# Mutating a minibinder against a bacterial winged helix DNA-binding protein

Target, a winged helix DNA-binding protein from bacteria: MAATAREFKTQTDAAVEFLEFFYPIHYKLGMTLEDALRSGTLTRKQVAILWLIRSEGKGKSMRRKDIEQRIATWFEVSSSAITKALRAMARPPLGFVQVVEDPRSGREKLVRLTAKGERFLSTMVAEGENFIRTILDHLTAEEARTGSHFLSRVTEVLDQLRVDRDALNNKR

Starting minibinder, 67 residues: SSASSLLFLAYLDILQIMLEEKEEIEDDGEKNGKSEEEIEKEIEELGKVMDKFDDAFYDAYDKIQKQ

Folding the sequences together gives this model.
Amino acid sequence: MAATAREFKTQTDAAVEFLEFFYPIHYKLGMTLEDALRSGTLTRKQVAILWLIRSEGKGKSMRRKDIEQRIATWFEVSSSAITKALRAMARPPLGFVQVVEDPRSGREKLVRLTAKGERFLSTMVAEGENFIRTILDHLTAEEARTGSHFLSRVTEVLDQLRVDRDALNNKR
Amino acid sequence: SSASSLLFLAYLDILQIMLEEKEEIEDDGEKNGKSEEEIEKEIEELGKVMDKFDDAFYDAYDKIQKQ
Repeated sequence: MAATAREFKTQTDAAVEFLEFFYPIHYKLGMTLEDALRSGTLTRKQVAILWLIRSEGKGKSMRRKDIEQRIATWFEVSSSAITKALRAMARPPLGFVQVVEDPRSGREKLVRLTAKGERFLSTMVAEGENFIRTILDHLTAEEARTGSHFLSRVTEVLDQLRVDRDALNNKR
Repeated sequence: SSASSLLFLAYLDILQIMLEEKEEIEDDGEKNGKSEEEIEKEIEELGKVMDKFDDAFYDAYDKIQKQ
């Protein structure tokens, strides 16, 4: 009678266990978070662009080409798809961004959050935090701290793996 | 809170309705051969309607958040 891998808690067993939790966590957490944020109104690309400008922009602005570079590490997306997303967000009824020419370079475009875009994104973040708080209310402080640390470390490793892949590709 | 979340959901429903109205303005303009300037003006008027909803929403949302 074979005792299965579930009876052994090694690093290999942890990987199997993590993968088995990935599906239900991804779909349950992701779907419920999207309901709380109503991301169906905006596309995931549009939300990502707003988030990028707020988190990585300077003066709530970001160069169009920097947005393209950063988004490409997250999604398979064309330059034309990014143009369409920006155009929709720059026009009524959204009006969340302005696309302006960089005064120091006549060929570069800057994307800037409007006051309206800032208010919307802040509200969306606040409602996302409200949702996360309902989960944290069922966890201990230690669980929350350890979970946050784990996610931070995973993000660092994923960034390093991308850098290593890029370095290998550049040597070819 | 539940109240702020319900209010934000209603705001997103309104925003979705306005996005659909924008598409109808664009589709109608193409069908009827309107100039891009004419279509843009209609979209600008839609934006003014949305601004009024924005004002009402954020006024109510801010009051709930202060409680």

The site combines helices and loops. One target helix presents K116, R119, F120, T123, M124 and E127, a largely nonpolar patch bordered by charges. Beside it lie the stretch from D35 to T41 and a loop containing R91, P92, P93, L94 and F96. The binder meets this surface with two helices, the first contributing mainly hydrophobic side chains and the second several acids and tyrosines.

Every structure and outcome here is computed, by modelling the interface and scoring it, and none is measured. Each design is compared with the working design, the best one so far.

## 1. D54->G

In the binder's second helix, D54 forms a salt bridge with target K116. With D54->G, the design is predicted to bind far worse. The model cannot place this variant reliably, so its contacts are unknown. Glycine removes the charge and favors helices poorly, and either effect could contribute.

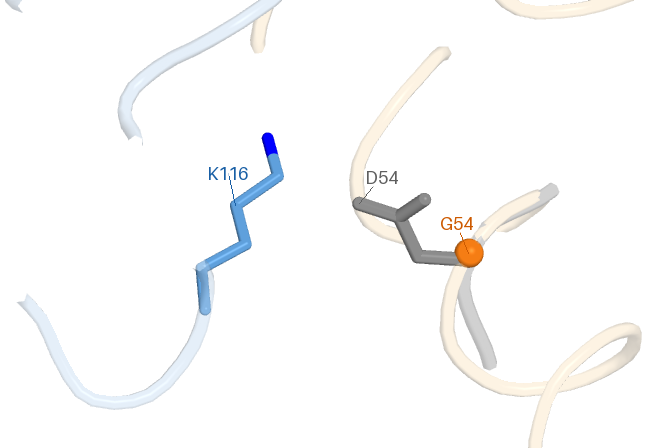
D54->G laid onto the earlier pose beside target K116, with the old side chain in gray, the new residue in orange and target residues in blue. Here and below, any dashes link polar atoms that lie close in one sampled model; the text goes by what most predictions agree on, which may be fewer bonds.

## 2. L19->P

Binder L19, in the first helix, rests against target P93 and L94. L19->P is predicted to destabilize the complex severely, and no trustworthy arrangement of the chains emerges. Proline lacks the amide hydrogen that a helix needs, so it probably distorts the backbone as well as removing leucine's packing.

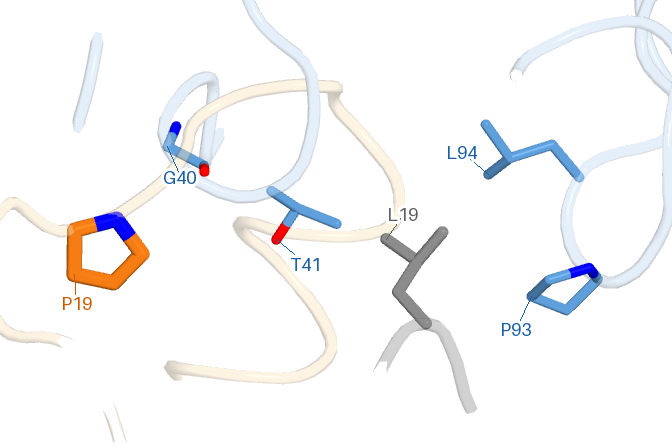
L19->P superimposed on the earlier pose, near target T41, P93 and L94.

## 3. S4->T

Near the binder's N terminus, S4 donates a hydrogen bond to target E127. S4->T leaves the score essentially unchanged and is not kept. Threonine's hydroxyl makes the same bond, which likely explains the tolerance. Added contacts, from the binder's S5 backbone to target E127 and from binder L12 to target L37, bring no evident benefit.

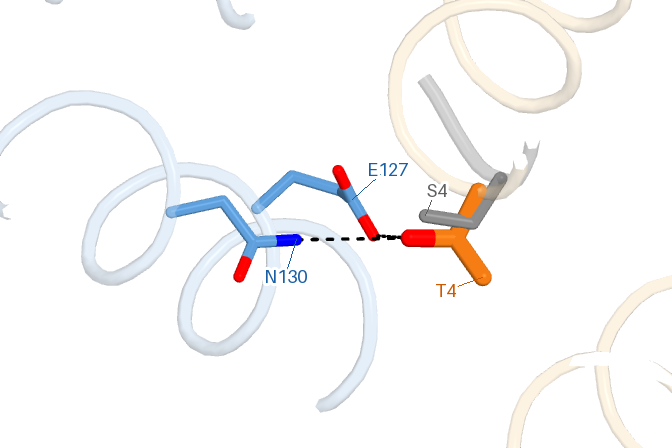
S4->T with target E127 and N130.

## 4. Y11->W

Y11->W enlarges a ring on the binder's first helix that lies against target F120. This design is less likely to bind, by the model. Its placement is too uncertain to read contacts from, so poor accommodation of the larger indole is only a possible explanation.

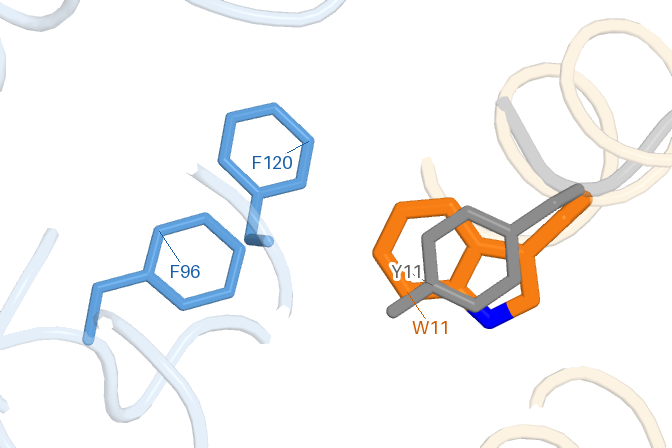
Y11->W with target F96 and F120.

## 5. Y61->Q

Late in the binder's second helix, Y61 covers target T123 and E127 and hydrogen-bonds to the latter. The Y61->Q design is predicted to bind about equally well, and tyrosine stays. Glutamine bonds instead to target R119 and T123, while binder D54 gains packing against target K116. One set of interactions seems to compensate for the other.

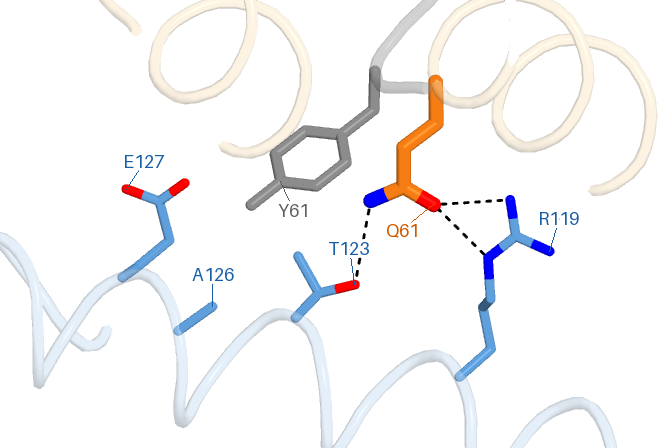
Y61->Q among target R119, T123, A126 and E127.

## 6. L15->A

Binder L15 extends from the middle of the first helix to target T41, P93 and L94. L15->A is inferior by the score. Alanine only grazes T41, suggesting that a larger hydrophobic side chain is needed to fill the space between the target's loops.

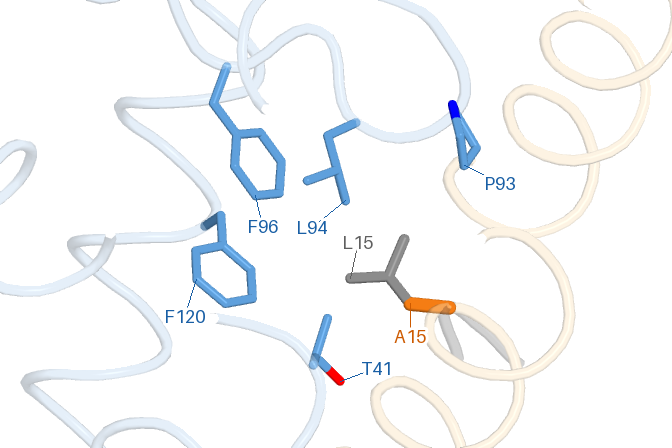
L15->A with target T41, P93, L94, F96 and F120.

## 7. Q16->K

Next along the helix, binder Q16 makes faint contact with target G40 and T41. Q16->K is predicted to stabilize the complex and enters the working design. Lysine itself only brushes target S39 and T41, but binder L19 now reaches T41 too. The gain may come from this closer seating, since no new salt bridge accounts for it.

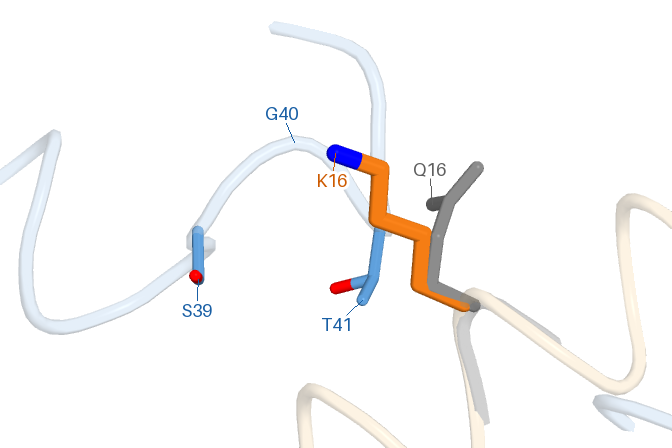
Q16->K beside target S39, G40 and T41.

## 8. K16->Q + M18->I

Binder K16 lightly touches target S39 and T41, and binder M18, also in the first helix, leans on target P93. K16->Q + M18->I is predicted to bind worse, so both mutations are discarded. Glutamine remains peripheral and isoleucine still meets P93, but binder L15 loses its contact with that proline. Undoing the favorable lysine could explain the decline, which leaves the effect of isoleucine unresolved.

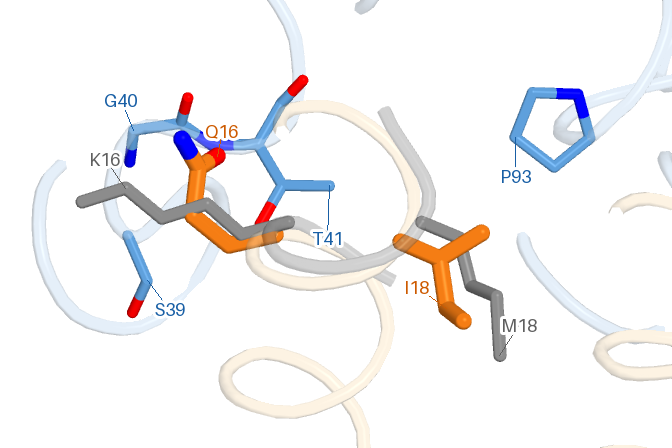
K16->Q + M18->I with target S39, G40, T41 and P93.

## 9. S5->T

Like its neighbor S4, binder S5 hydrogen-bonds to target E127. The model finds binding about as likely after S5->T, and serine is retained. The bond persists, so the hydroxyl appears to serve equally well with an extra methyl group beside it.

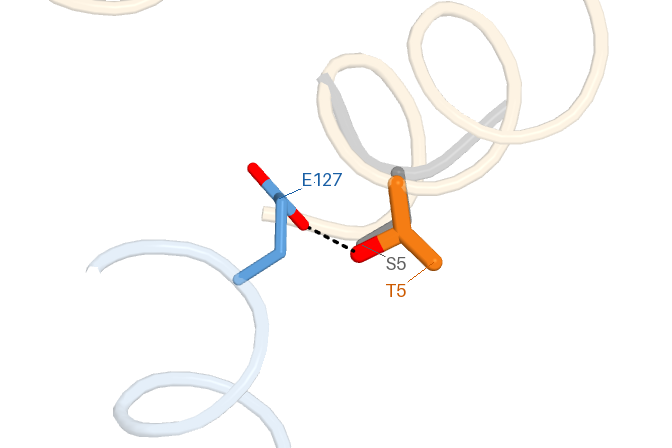
S5->T next to target E127.

## 10. L9->Q

L9, on the binder's first helix, scarcely reaches target A36. L9->Q is superior by the score and joins K16 in the working design. Glutamine hydrogen-bonds to the backbone of A36. A polar amide probably suits this edge of the site because it can engage backbone groups that leucine cannot.

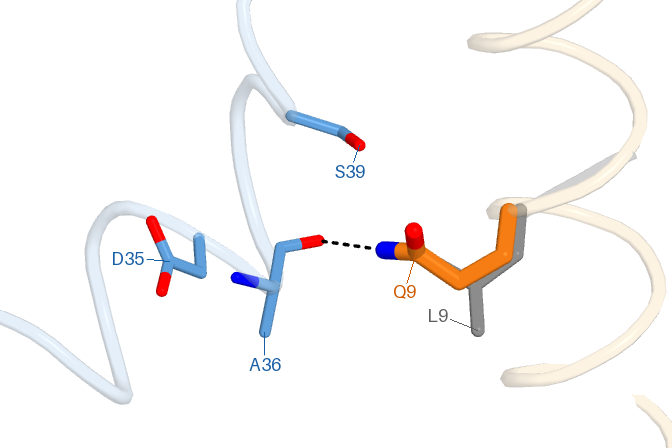
L9->Q near target D35, A36 and S39.

## 11. F8->N + Y61->R

In the working design, F8 of the first helix nestles among target L37, F120, T123, M124 and E127, while binder Y61 engages T123 and E127. F8->N + Y61->R makes binding far less likely, by the model.

Asparagine keeps only the packing against T123. Arginine bonds to T123 but brings its positive charge close to target R119. Binder S4, S5 and Q9 lose their hydrogen bonds, and new contacts from binder L15, D51 and D54 do not offset the losses. Reduced aromatic packing and charge repulsion are both plausible causes, and this design cannot separate them.

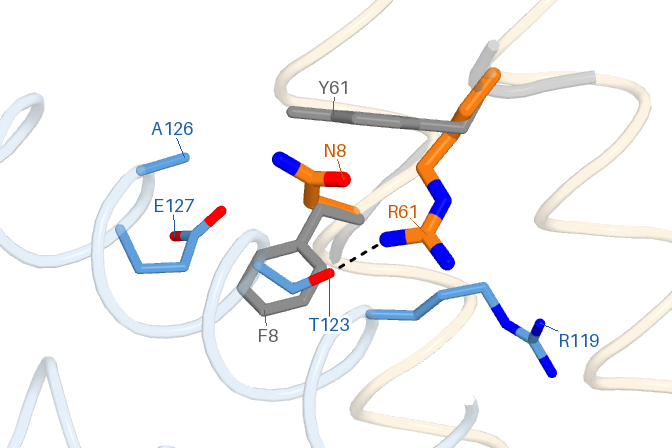
F8->N + Y61->R near target R119, T123 and E127, with the old binder laid onto the new pose.

## 12. L19->V

Binder L19 now spans target T41, P93 and L94. L19->V makes little difference to predicted binding, and leucine remains. Valine gives up T41 but holds P93 and L94, while the backbone of binder L12 bonds to T41 and binder L15 reaches target F96. The smaller side chain apparently preserves enough of the hydrophobic patch.

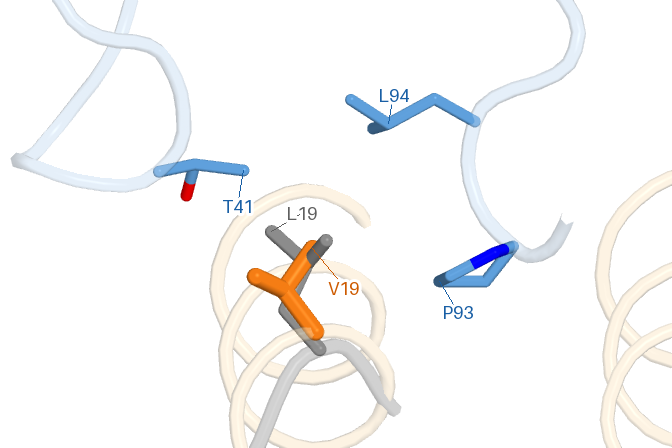
L19->V facing target T41, P93 and L94.

## 13. L19->A

L19->A reduces the same leucine, with its contacts to target T41, P93 and L94, to a methyl side chain. The mutation is predicted to destabilize the complex. Alanine retains only P93, and binder F57 loses target T123, although the bond from binder L12 to T41 appears again. Comparison with valine suggests that position 19 needs enough bulk to reach L94 as well.

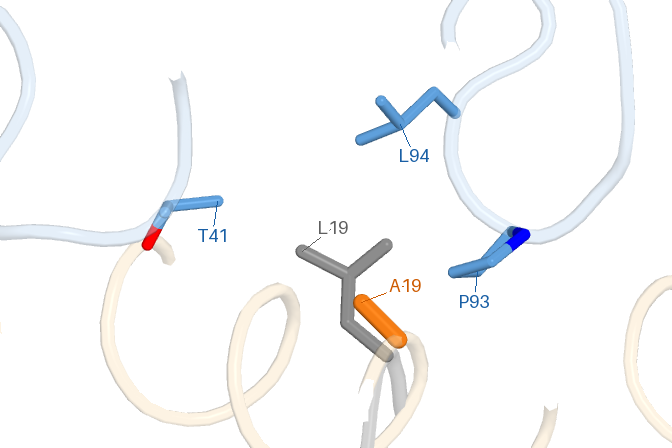
L19->A facing target T41, P93 and L94.

## 14. F8->Y

F8->Y adds a hydroxyl to the binder ring that sits among target L37, F120, T123, M124 and E127. By the score the two designs are comparable, so phenylalanine is kept. Tyrosine bonds to the backbone of L37 and preserves the packing except at F120. The new bond may roughly balance that loss.

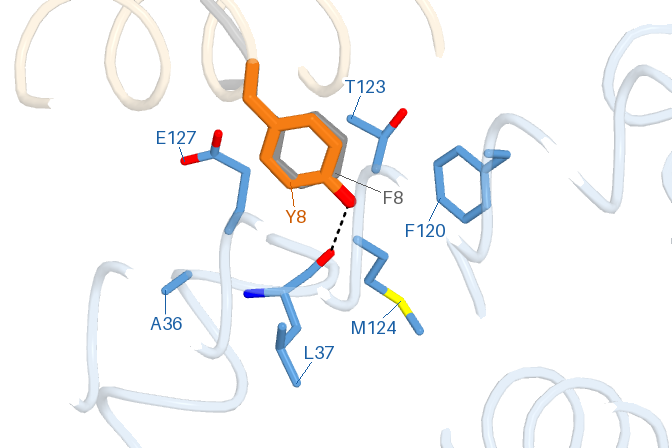
F8->Y among target L37, F120, T123, M124 and E127.

## 15. Y61->E

Y61->E puts an acid where the binder's tyrosine contacts target T123 and E127. The result is predicted to bind worse. Glutamate forms a salt bridge with target R119 and a hydrogen bond with T123, but binder F8, L12 and F57 lose their respective contacts with target L37, R38 and T123. Since the similarly sized glutamine is tolerated, the negative charge is a likely culprit, perhaps through its proximity to E127.

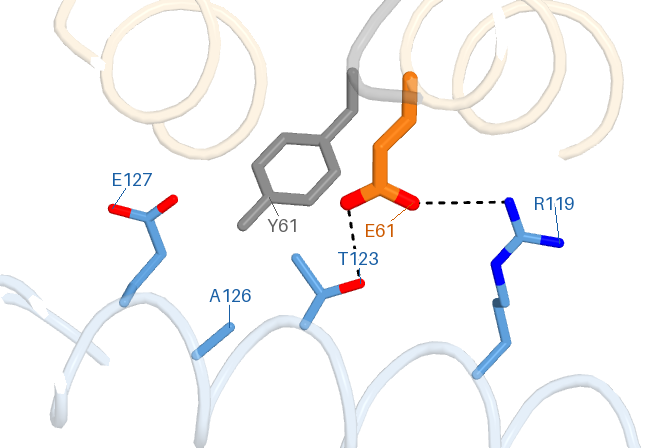
Y61->E among target R119, T123, A126 and E127.

## 16. Q9->L + L15->I

Binder Q9 bonds to the backbone of target A36, and binder L15 fits against target T41, P93 and L94. The score rates Q9->L + L15->I inferior to the working design.

Leucine at position 9 merely skims target D35. Isoleucine contacts target T41 and F120 but leaves P93 and L94, and binder F8 and L12 lose target L37 and R38, respectively. Reversing the favorable glutamine probably costs something. Isoleucine's branching near the backbone may also fit less well, but that effect is not isolated.

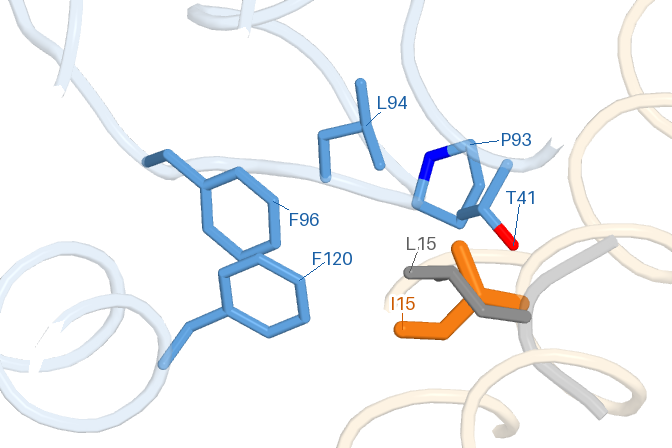
L15->I with target T41, P93, L94, F96 and F120.

## 17. D54->P

D54->P replaces the binder aspartate that pairs with target K116. A large destabilization of the complex is predicted. Proline hardly contacts K116, binder Q9 loses its bond to target A36, and binder L12 leaves target R38. Binder D51 pairs with K116 and binder Y58 gains target T123, without rescuing the design. Both glycine and proline remove the charge and disfavor a helix, so either property could underlie the sensitivity of this position.

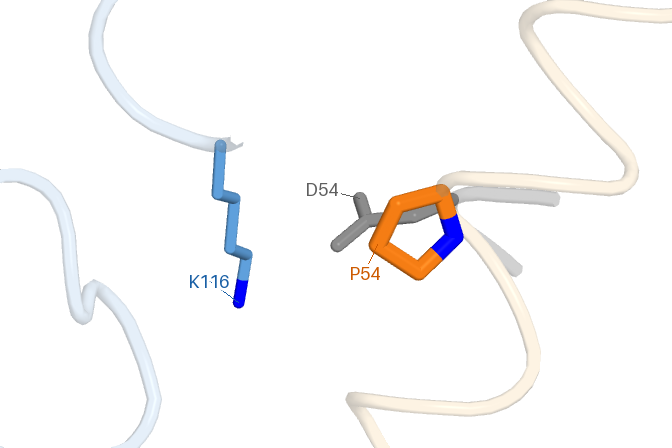
D54->P beside target K116.

## 18. K22->A + K41->R

K22, on the binder's first helix, lies against target P93 and close to the positively charged target R91. Binder K41, on the second helix, has no consistent contact with the target. K22->A + K41->R is predicted to bind better, and both mutations are carried forward.

Alanine just touches target P92 and P93, binder R41 finds no lasting partner on the target, and the backbone of binder L12 bonds to target T41. Relief of repulsion from R91 is a plausible reason, although neither mutation is tested alone.

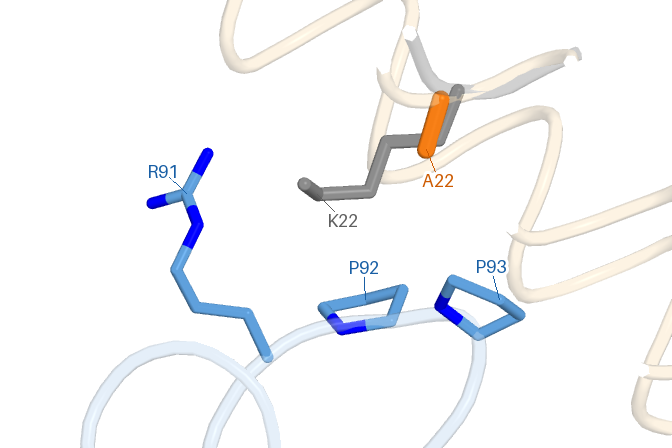
K22->A near target R91, P92 and P93.

## The final design and what the target favors

The best design overall carries L9->Q + Q16->K + K22->A + K41->R: SSASSLLFQAYLDILKIMLEEAEEIEDDGEKNGKSEEEIEREIEELGKVMDKFDDAFYDAYDKIQKQ

It is predicted to bind far better than the starting design, and its interface is modelled with confidence. In that model, binder Q9 bonds to target S39 and the backbone of D35 and A36, binder K16 rests on target T41, and binder E26 forms a salt bridge with target R91.

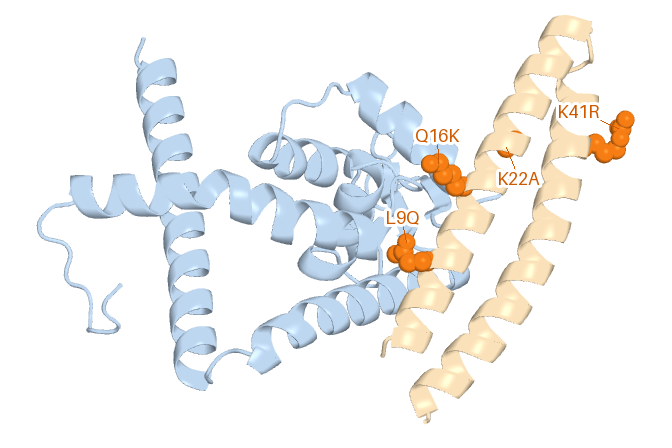
The final complex, with the target in pale blue, the binder in pale orange and side chains that differ from the start as orange spheres.

The predictions favor a hydrophobic face on the binder's first helix. F8, Y11 and L12 gather around target F120, while L15, M18 and L19 cover the loop at target P93. Position 8 accepts phenylalanine or tyrosine, position 11 prefers tyrosine to tryptophan, position 15 does best with leucine among the designs tried, and position 19 accepts leucine or valine.

Around this core, they favor polar groups matched to the target: hydroxyls at binder positions 4 and 5 for target E127, glutamine at 9 for the backbone near target A36, lysine at 16, and aspartate at 54 for target K116. Position 61 takes an uncharged hydrogen-bonding residue, tyrosine or glutamine. Binder Y58 and D62 contact target R119, though their preferences are untested.

The predictions argue against alanine at binder positions 15 and 19, proline at 19 or 54, glycine at 54 and glutamate at 61. More tentatively, because the evidence comes from paired mutations, they favor keeping the ring at position 8 and keeping positive charges away from target R91 and R119.